Engineer: A lysine on one of the target's helices sits between a glutamate and an arginine of the antibody, with opposite and like charges side by side. The target is a RiboL-PSP-HEPN domain-containing protein from Pseudomonadota, and the binder is an Fv.

Target sequence: MISIDKFSTTLLEEAKRFLEKATETTDQTSATAYCHASLLLGFSSLEAHMNALADELGMREGLDTLEKSILQEKDFILRKGAFELKKELKMYRLEDRLLFLFARFSNGVEPTTHIWWGELKGGMDLRNRLVHPKDPLQLTPAETAKAMTAIIECLNALFMAIFKRPHPSYNRKLDSMLTF

Starting Fv: VH: DVQLQESGPSLVKPSQTLSLTCSVTGDTEALGPPSWIRKFPGNRLEYMGYVREKDNTRYNPSLKSRISITRDTSKNQYYLDLNSVTTEDTATYYCANYDGEYWGQGTLVTVSA VL: DIVLTQSPATLSVTPGNSVSLSCRASQSVLGFMHWYQQKSHESPRLLIKYPRKRGSGIPSRFRGRGRGTRFRLSINSVETEDFGMYFCQQVIGYPETFGGGTKLEIK

In silico complex, binder last:
């Protein structure tokens, strides 16, 4: 049985809850702040889930040095004709790590053929605009919802592909278990 | 303080490409790209699509191979091309911001021989 | 596609009376429903989003409610400027879809 990090799932439920608050409030400044929180927490949950999956999968035999590099986010070097893993950190893009997980561990799931993949890339662009605040962005609840739905679809696709069962939070979609 | 305006020909022949422009003026930095929406005779509205940052597009699947939406960031203009039109593409075409707070006036495009 | 069914198709009302318009979705859209008004020769005007939030400058006589698959727009004490078409729109599905509309007309 795969160990699902409860913290990663909590982040997802928090992201959903902030989106609910964005649709509930009448104050526009508050609604925008809730959308920001929802989007950032949603991607934090995706990253946390991916890291937990990478840790689990990285313990399997038959992985080469480049595969270990992307799973563990550690650099590599070529020595005497062979690649060796280093202790130094090597950061990979979220998109690349996700595509690697599907390519290596999913028996042919191609995420780029799905509508949710395009929405996920759109969500990554929105998140990147929030951390690079040169251009103000008034993120709407509907845009946030599409990004959050894509995150949930991505997590479910990973679970179906790797574990042959749905993600535990999939059936609730954007309905949060939290009520704060 | 934001204005959107559609422009382009009002008559297009069958099998040709329908080409429209959405011009956006005013305080636009917070809005994001506008969407294209059309209204058919008989009051049916259809979402068509939009183009995101870095020219990523989002199109209604029903229009998949016929639609192209592009932009010119220096002019704050967005372009709709709909290929191989038929009389069934006769509609009033609108651009609107994603959340629906701002709409252009719309432009009627008739497809007729 | 998520199909939105609006009823009734036409609603005749005397000014001053109150009305309620219905929109039903073929599957849950949670709270992601908008309402528009469109008068002859005008662009759509956002009335309600999510589905209780009034758009900018929308009078309090317009009220929305619903969640999931069943939504309503209420207009208390209809005024002569309220006559026209009313559309619902879901904004969570791919693609976004609109209802077929309800025509509000003078009795």

Analyst: That is target Lys146, which forms a salt bridge with VL Glu96 and lies close to VH Arg58. Numbering runs sequentially along each chain, not by an antibody scheme. All the structures and outcomes here are computed, and none has been checked by experiment.

Engineer: What does VH R52T, in CDR-H2, do?

Analyst: This mutant is expected to be a far weaker binder than the starting design. VH Arg52 forms a salt bridge with target Glu119 and rests against Gly122. With threonine, the Fv cannot be placed reliably on the target. A short, neutral side chain probably cannot replace either the reach or the charge. The starting design remains the current lead.

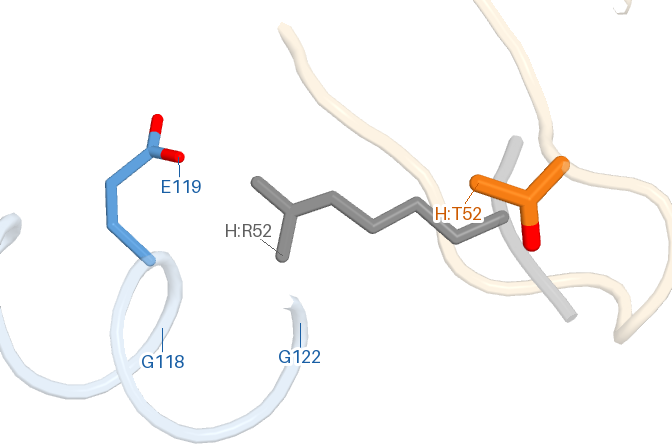
VH R52T near target Gly118, Glu119 and Gly122, with the old side chain gray, the new one orange and target residues blue. Dashes in these pictures mark polar contacts in a single prediction; only those that persist from model to model count as bonds in the text.

Engineer: How about VL K53I, in CDR-L2?

Analyst: It comes out ahead in the prediction and becomes the current lead. The lysine hydrogen-bonds to the backbone of target Thr25, whereas isoleucine lies against Thr26 and Gln28. Elsewhere, VL Lys49 gains a hydrogen bond to target Gln28, VH Asn56 gains one to the target Gly118 backbone, and VL Arg52 meets target Glu24, while VL Tyr50 loses contact with target Thr23. Nonpolar packing may seat this edge of the interface better than the old hydrogen bond does.

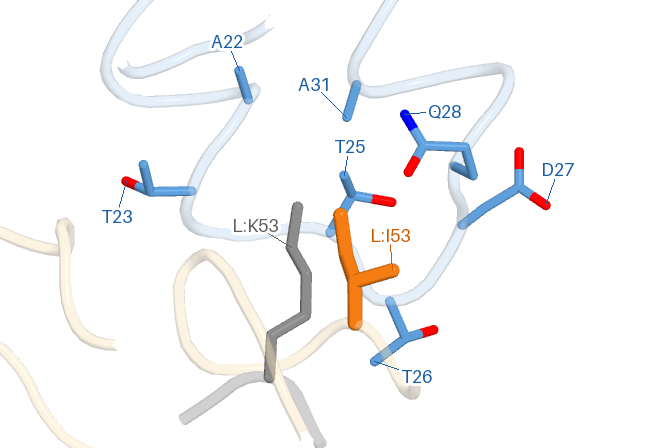
VL K53I beside target Thr25, Thr26 and Gln28.

Engineer: What happens with VH D99S, in CDR-H3?

Analyst: The modelled interaction gets much weaker than the current lead's. VH Asp99 sits against target Thr140, which serine only grazes. The salt bridge from VH Lys54 to target Asp125 also goes, as does the hydrogen bond from VH Asn56 to target Gly118. Those losses in another loop suggest that the aspartate helps position VH as a whole.

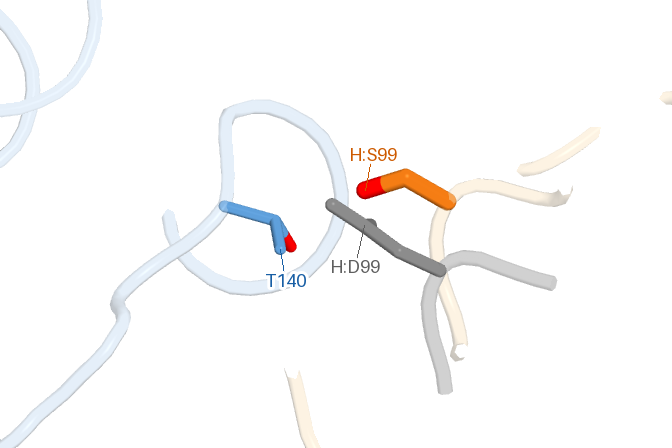
VH D99S beside target Thr140.

Engineer: And VH R52K?

Analyst: It is a far poorer predicted binder. The arginine pairs with target Glu119, and the lysine mutant has no dependable bound arrangement despite keeping the charge. Taken with the threonine result, this suggests a need for arginine's length and its flat guanidinium group, which can engage both oxygens of a carboxylate.

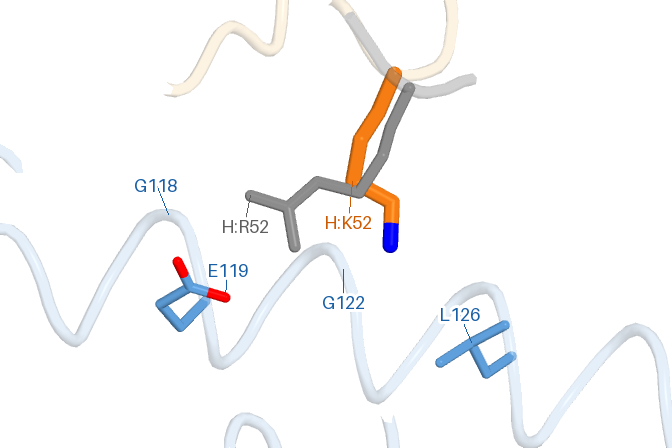
VH R52K laid onto the earlier design's pose, near target Gly118, Glu119, Gly122 and Leu126.

Engineer: What about VL F32D, in CDR-L1?

Analyst: That substitution is expected to hurt badly. The phenylalanine ring nestles among target Leu19, Thr23, Pro141, Ala142 and Ala145, and with aspartate no convincing complex emerges. The patch is largely nonpolar, so the likely cost is losing the ring's packing while burying a charge without a partner.

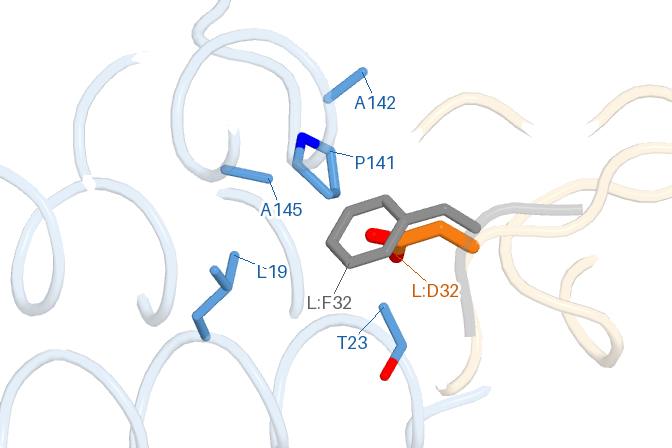
VL F32D laid onto the earlier design's pose, among target Leu19, Thr23, Pro141, Ala142 and Ala145.

Engineer: How does VL Y94L, in CDR-L3, fare?

Analyst: It falls far behind in the prediction. VL Tyr94 leans on target Ile115, but leucine hardly reaches it, and VL Lys49 loses its hydrogen bond to target Gln28. Being hydrophobic is apparently not enough, and the longer, broader ring may be needed to span the gap.

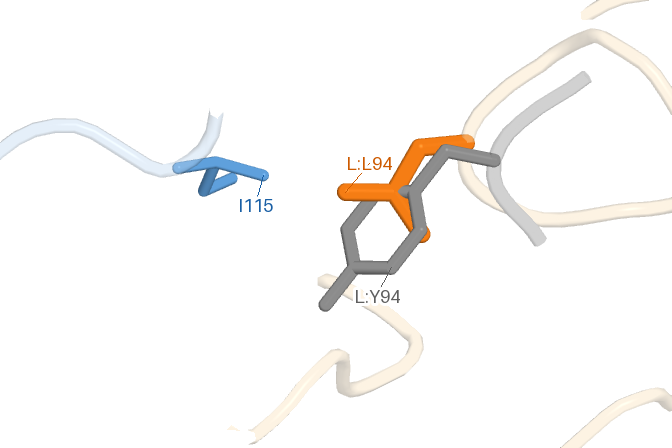
VL Y94L beside target Ile115.

Engineer: What does VH D99T give?

Analyst: A much weaker predicted binder. Threonine keeps only a trace of the aspartate's contact with target Thr140. The links from VH Arg52 to target Glu119, VH Asn56 to target Gly118 and VL Lys49 to target Gln28 disappear, and VH Glu53 comes near the like charge of target Asp135. Neither small hydroxyl side chain replaces aspartate, though the contacts do not reveal whether shape or charge is responsible.

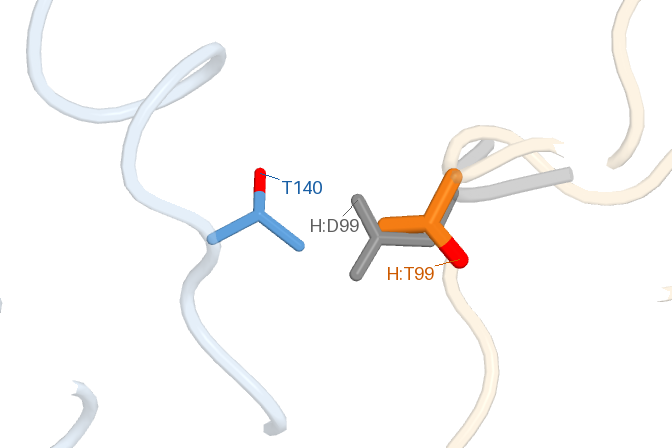
VH D99T beside target Thr140.

Engineer: And VH L31N, in CDR-H1?

Analyst: The modelled interaction gets stronger, so this substitution joins VL K53I in the current lead. The leucine has no consistent target contact, and asparagine only brushes target Gln138. The clearer change is at VH Tyr50, which gains hydrogen bonds to target Glu143 and Lys146. The benefit may therefore be indirect, through how the VH loops settle, since the asparagine's own contact explains little.

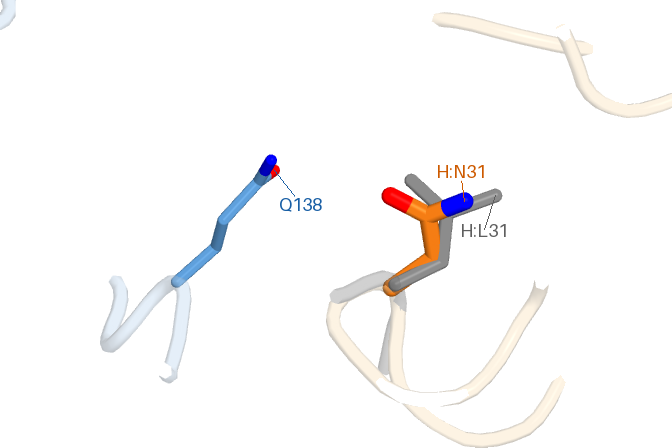
VH L31N beside target Gln138.

Engineer: What about its neighbour, with VH A30T?

Analyst: Predicted binding is about the same, and the current lead keeps alanine. Either residue only skims target Pro136 and Gln138. VH Tyr98 picks up contact with target Gln138 and gives up Glu143, which looks like an even trade.

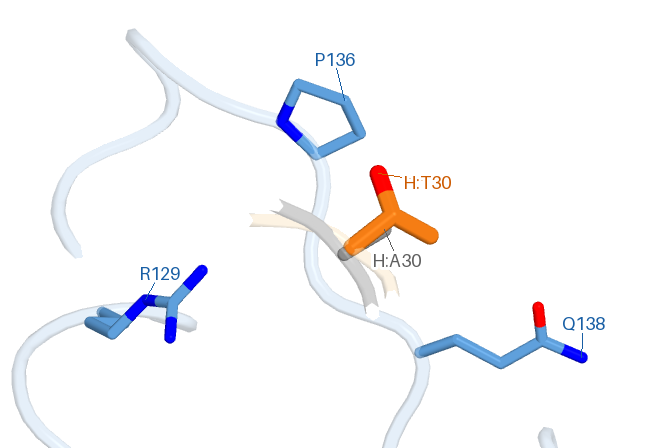
VH A30T near target Arg129, Pro136 and Gln138.

Engineer: How does VH N56D, in CDR-H2, compare?

Analyst: It is expected to be a much weaker binder. VH Asn56 rests on target Gly118 and hydrogen-bonds to its backbone, while aspartate makes no lasting contact. VH Tyr50 also loses its bond to target Glu143, and VH Lys54 its salt bridge to target Asp125. Asparagine's amide can donate a hydrogen bond to a backbone carbonyl and aspartate cannot, which plausibly explains the drop. A negative charge may also sit poorly near this acidic helix.

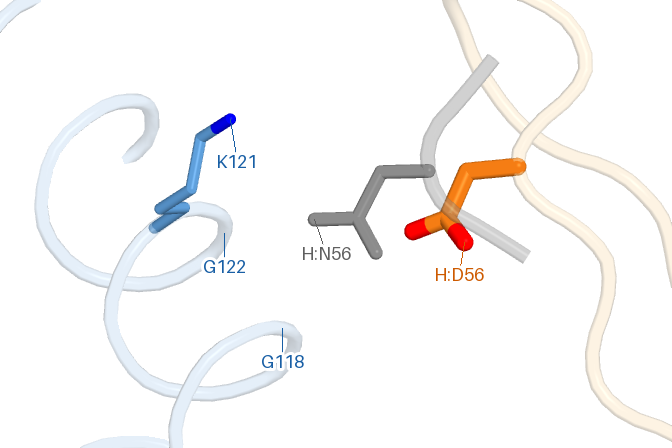
VH N56D near target Gly118, Lys121 and Gly122.

Engineer: What happens with VL E96W, in CDR-L3?

Analyst: The prediction puts it far behind the current lead. Tryptophan removes the glutamate's salt bridge to target Lys146, and the mutant's placement becomes uncertain. It probably leaves the lysine uncompensated next to VH Arg58, and its bulk may add crowding.

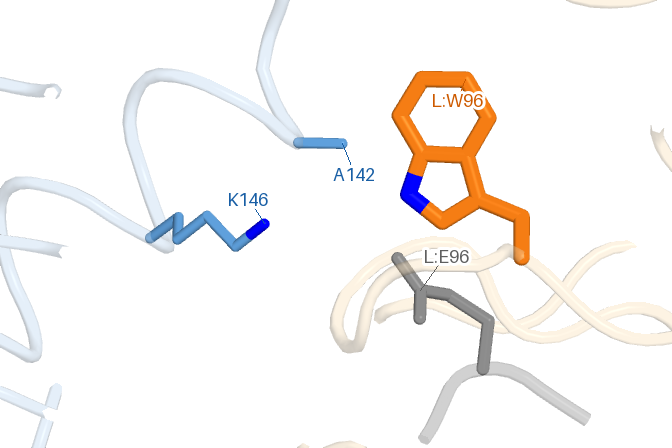
VL E96W near target Ala142 and Lys146.

Engineer: And VL I53S?

Analyst: Serine here is expected to hurt severely. The isoleucine covers target Thr26 and Gln28, and the serine mutant yields no trustworthy binding geometry. With isoleucine ahead of both lysine and serine, the position seems to favor nonpolar bulk over either a long charged side chain or a small polar one.

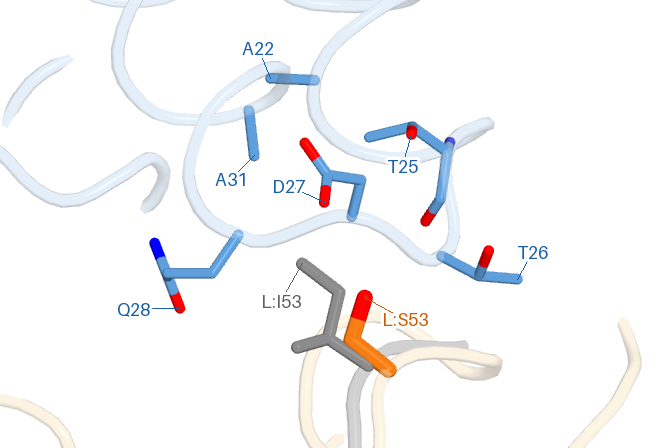
VL I53S laid onto the earlier design's pose, near target Thr25, Thr26 and Gln28.

Engineer: What does VH A30L do?

Analyst: It makes a poorer predicted binder. Alanine's faint contacts with target Pro136 and Gln138 give way to no stable contact at all. VH Tyr50 loses its bond to target Glu143, and VH Lys54 its pairing with target Asp125. Since threonine is tolerated, leucine may be too large to fit without shifting the nearby loops.

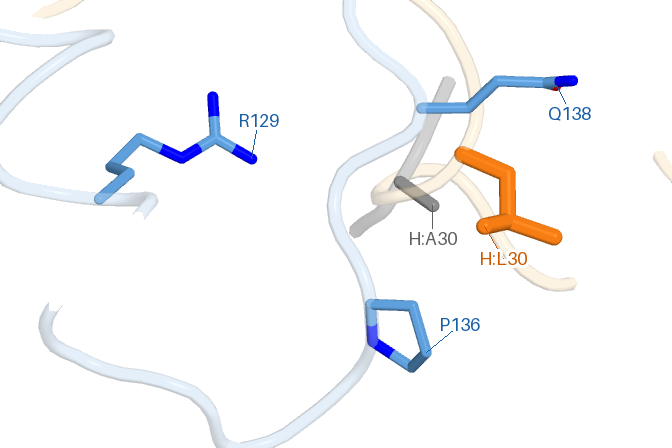
VH A30L near target Arg129, Pro136 and Gln138.

Engineer: How about VL K49Q, in the framework?

Analyst: The modelled interaction weakens sharply. VL Lys49 hydrogen-bonds to target Gln28, whereas the new glutamine scarcely meets it, and the salt bridge from VH Lys54 to target Asp125 is lost. Glutamine can form hydrogen bonds too, so lysine's extra reach or its charge is the likely difference.

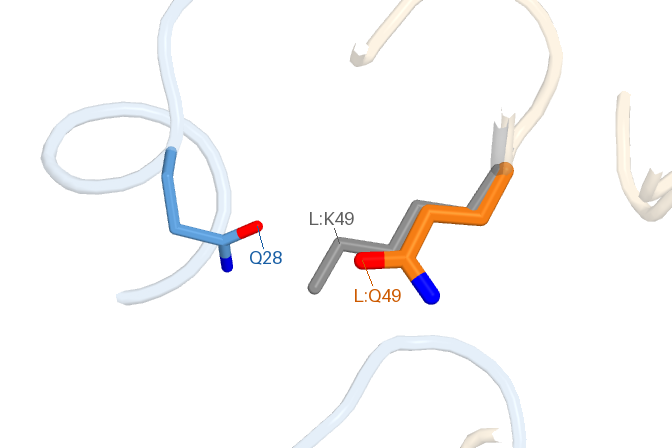
VL K49Q beside target Gln28.

Engineer: And VH Y50H, in CDR-H2?

Analyst: This mutant comes out far behind in the prediction. The tyrosine hydrogen-bonds to target Glu143 and Lys146, but histidine holds no steady contact. Its shorter side chain presumably cannot put a polar group where the tyrosine hydroxyl sits.

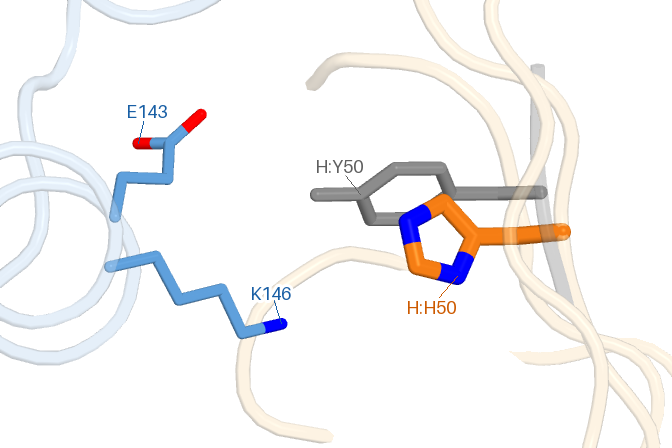
VH Y50H near target Glu143 and Lys146.

Engineer: Which design is best overall?

Analyst: The one carrying VL K53I and VH L31N. It is expected to be a far stronger binder than the starting Fv, and its interface is predicted with confidence.

Its sequence: VH: DVQLQESGPSLVKPSQTLSLTCSVTGDTEANGPPSWIRKFPGNRLEYMGYVREKDNTRYNPSLKSRISITRDTSKNQYYLDLNSVTTEDTATYYCANYDGEYWGQGTLVTVSA VL: DIVLTQSPATLSVTPGNSVSLSCRASQSVLGFMHWYQQKSHESPRLLIKYPRIRGSGIPSRFRGRGRGTRFRLSINSVETEDFGMYFCQQVIGYPETFGGGTKLEIK

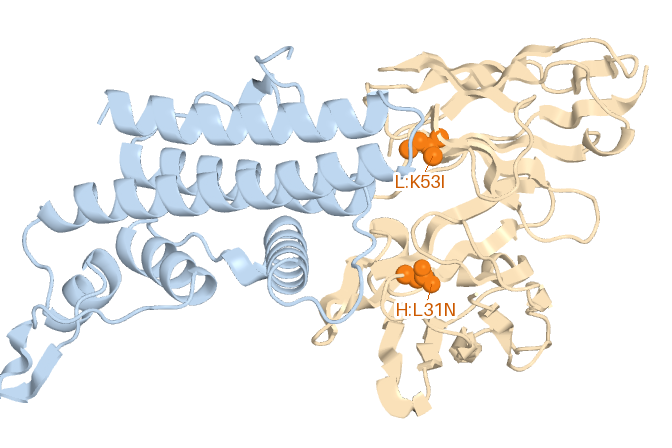
The whole final complex, with the target pale blue, the binder pale orange, and VH Asn31 and VL Ile53 as orange spheres.

Engineer: What does this target want from a binder?

Analyst: The predictions favor nonpolar packing from VL, with aromatic rings at VL 32 for the patch around target Pro141 and at VL 94 for target Ile115, plus isoleucine at VL 53 for target Thr26 and Gln28. They also favor closely matched polar partners: VH Arg52 for target Glu119, VH Asn56 for the target Gly118 backbone, VL Lys49 for target Gln28, and VL Glu96 with VH Tyr50 around target Lys146. Aspartate is preferred at VH 99, against target Thr140. At the rim, they favor a small residue at VH 30 and asparagine over leucine at VH 31.

They argue against putting charge in the nonpolar patch, removing the salt bridges to target Glu119 or Lys146, and shortening side chains that reach the target. Even arginine to lysine at VH 52, or asparagine to aspartate at VH 56, carries a large predicted cost.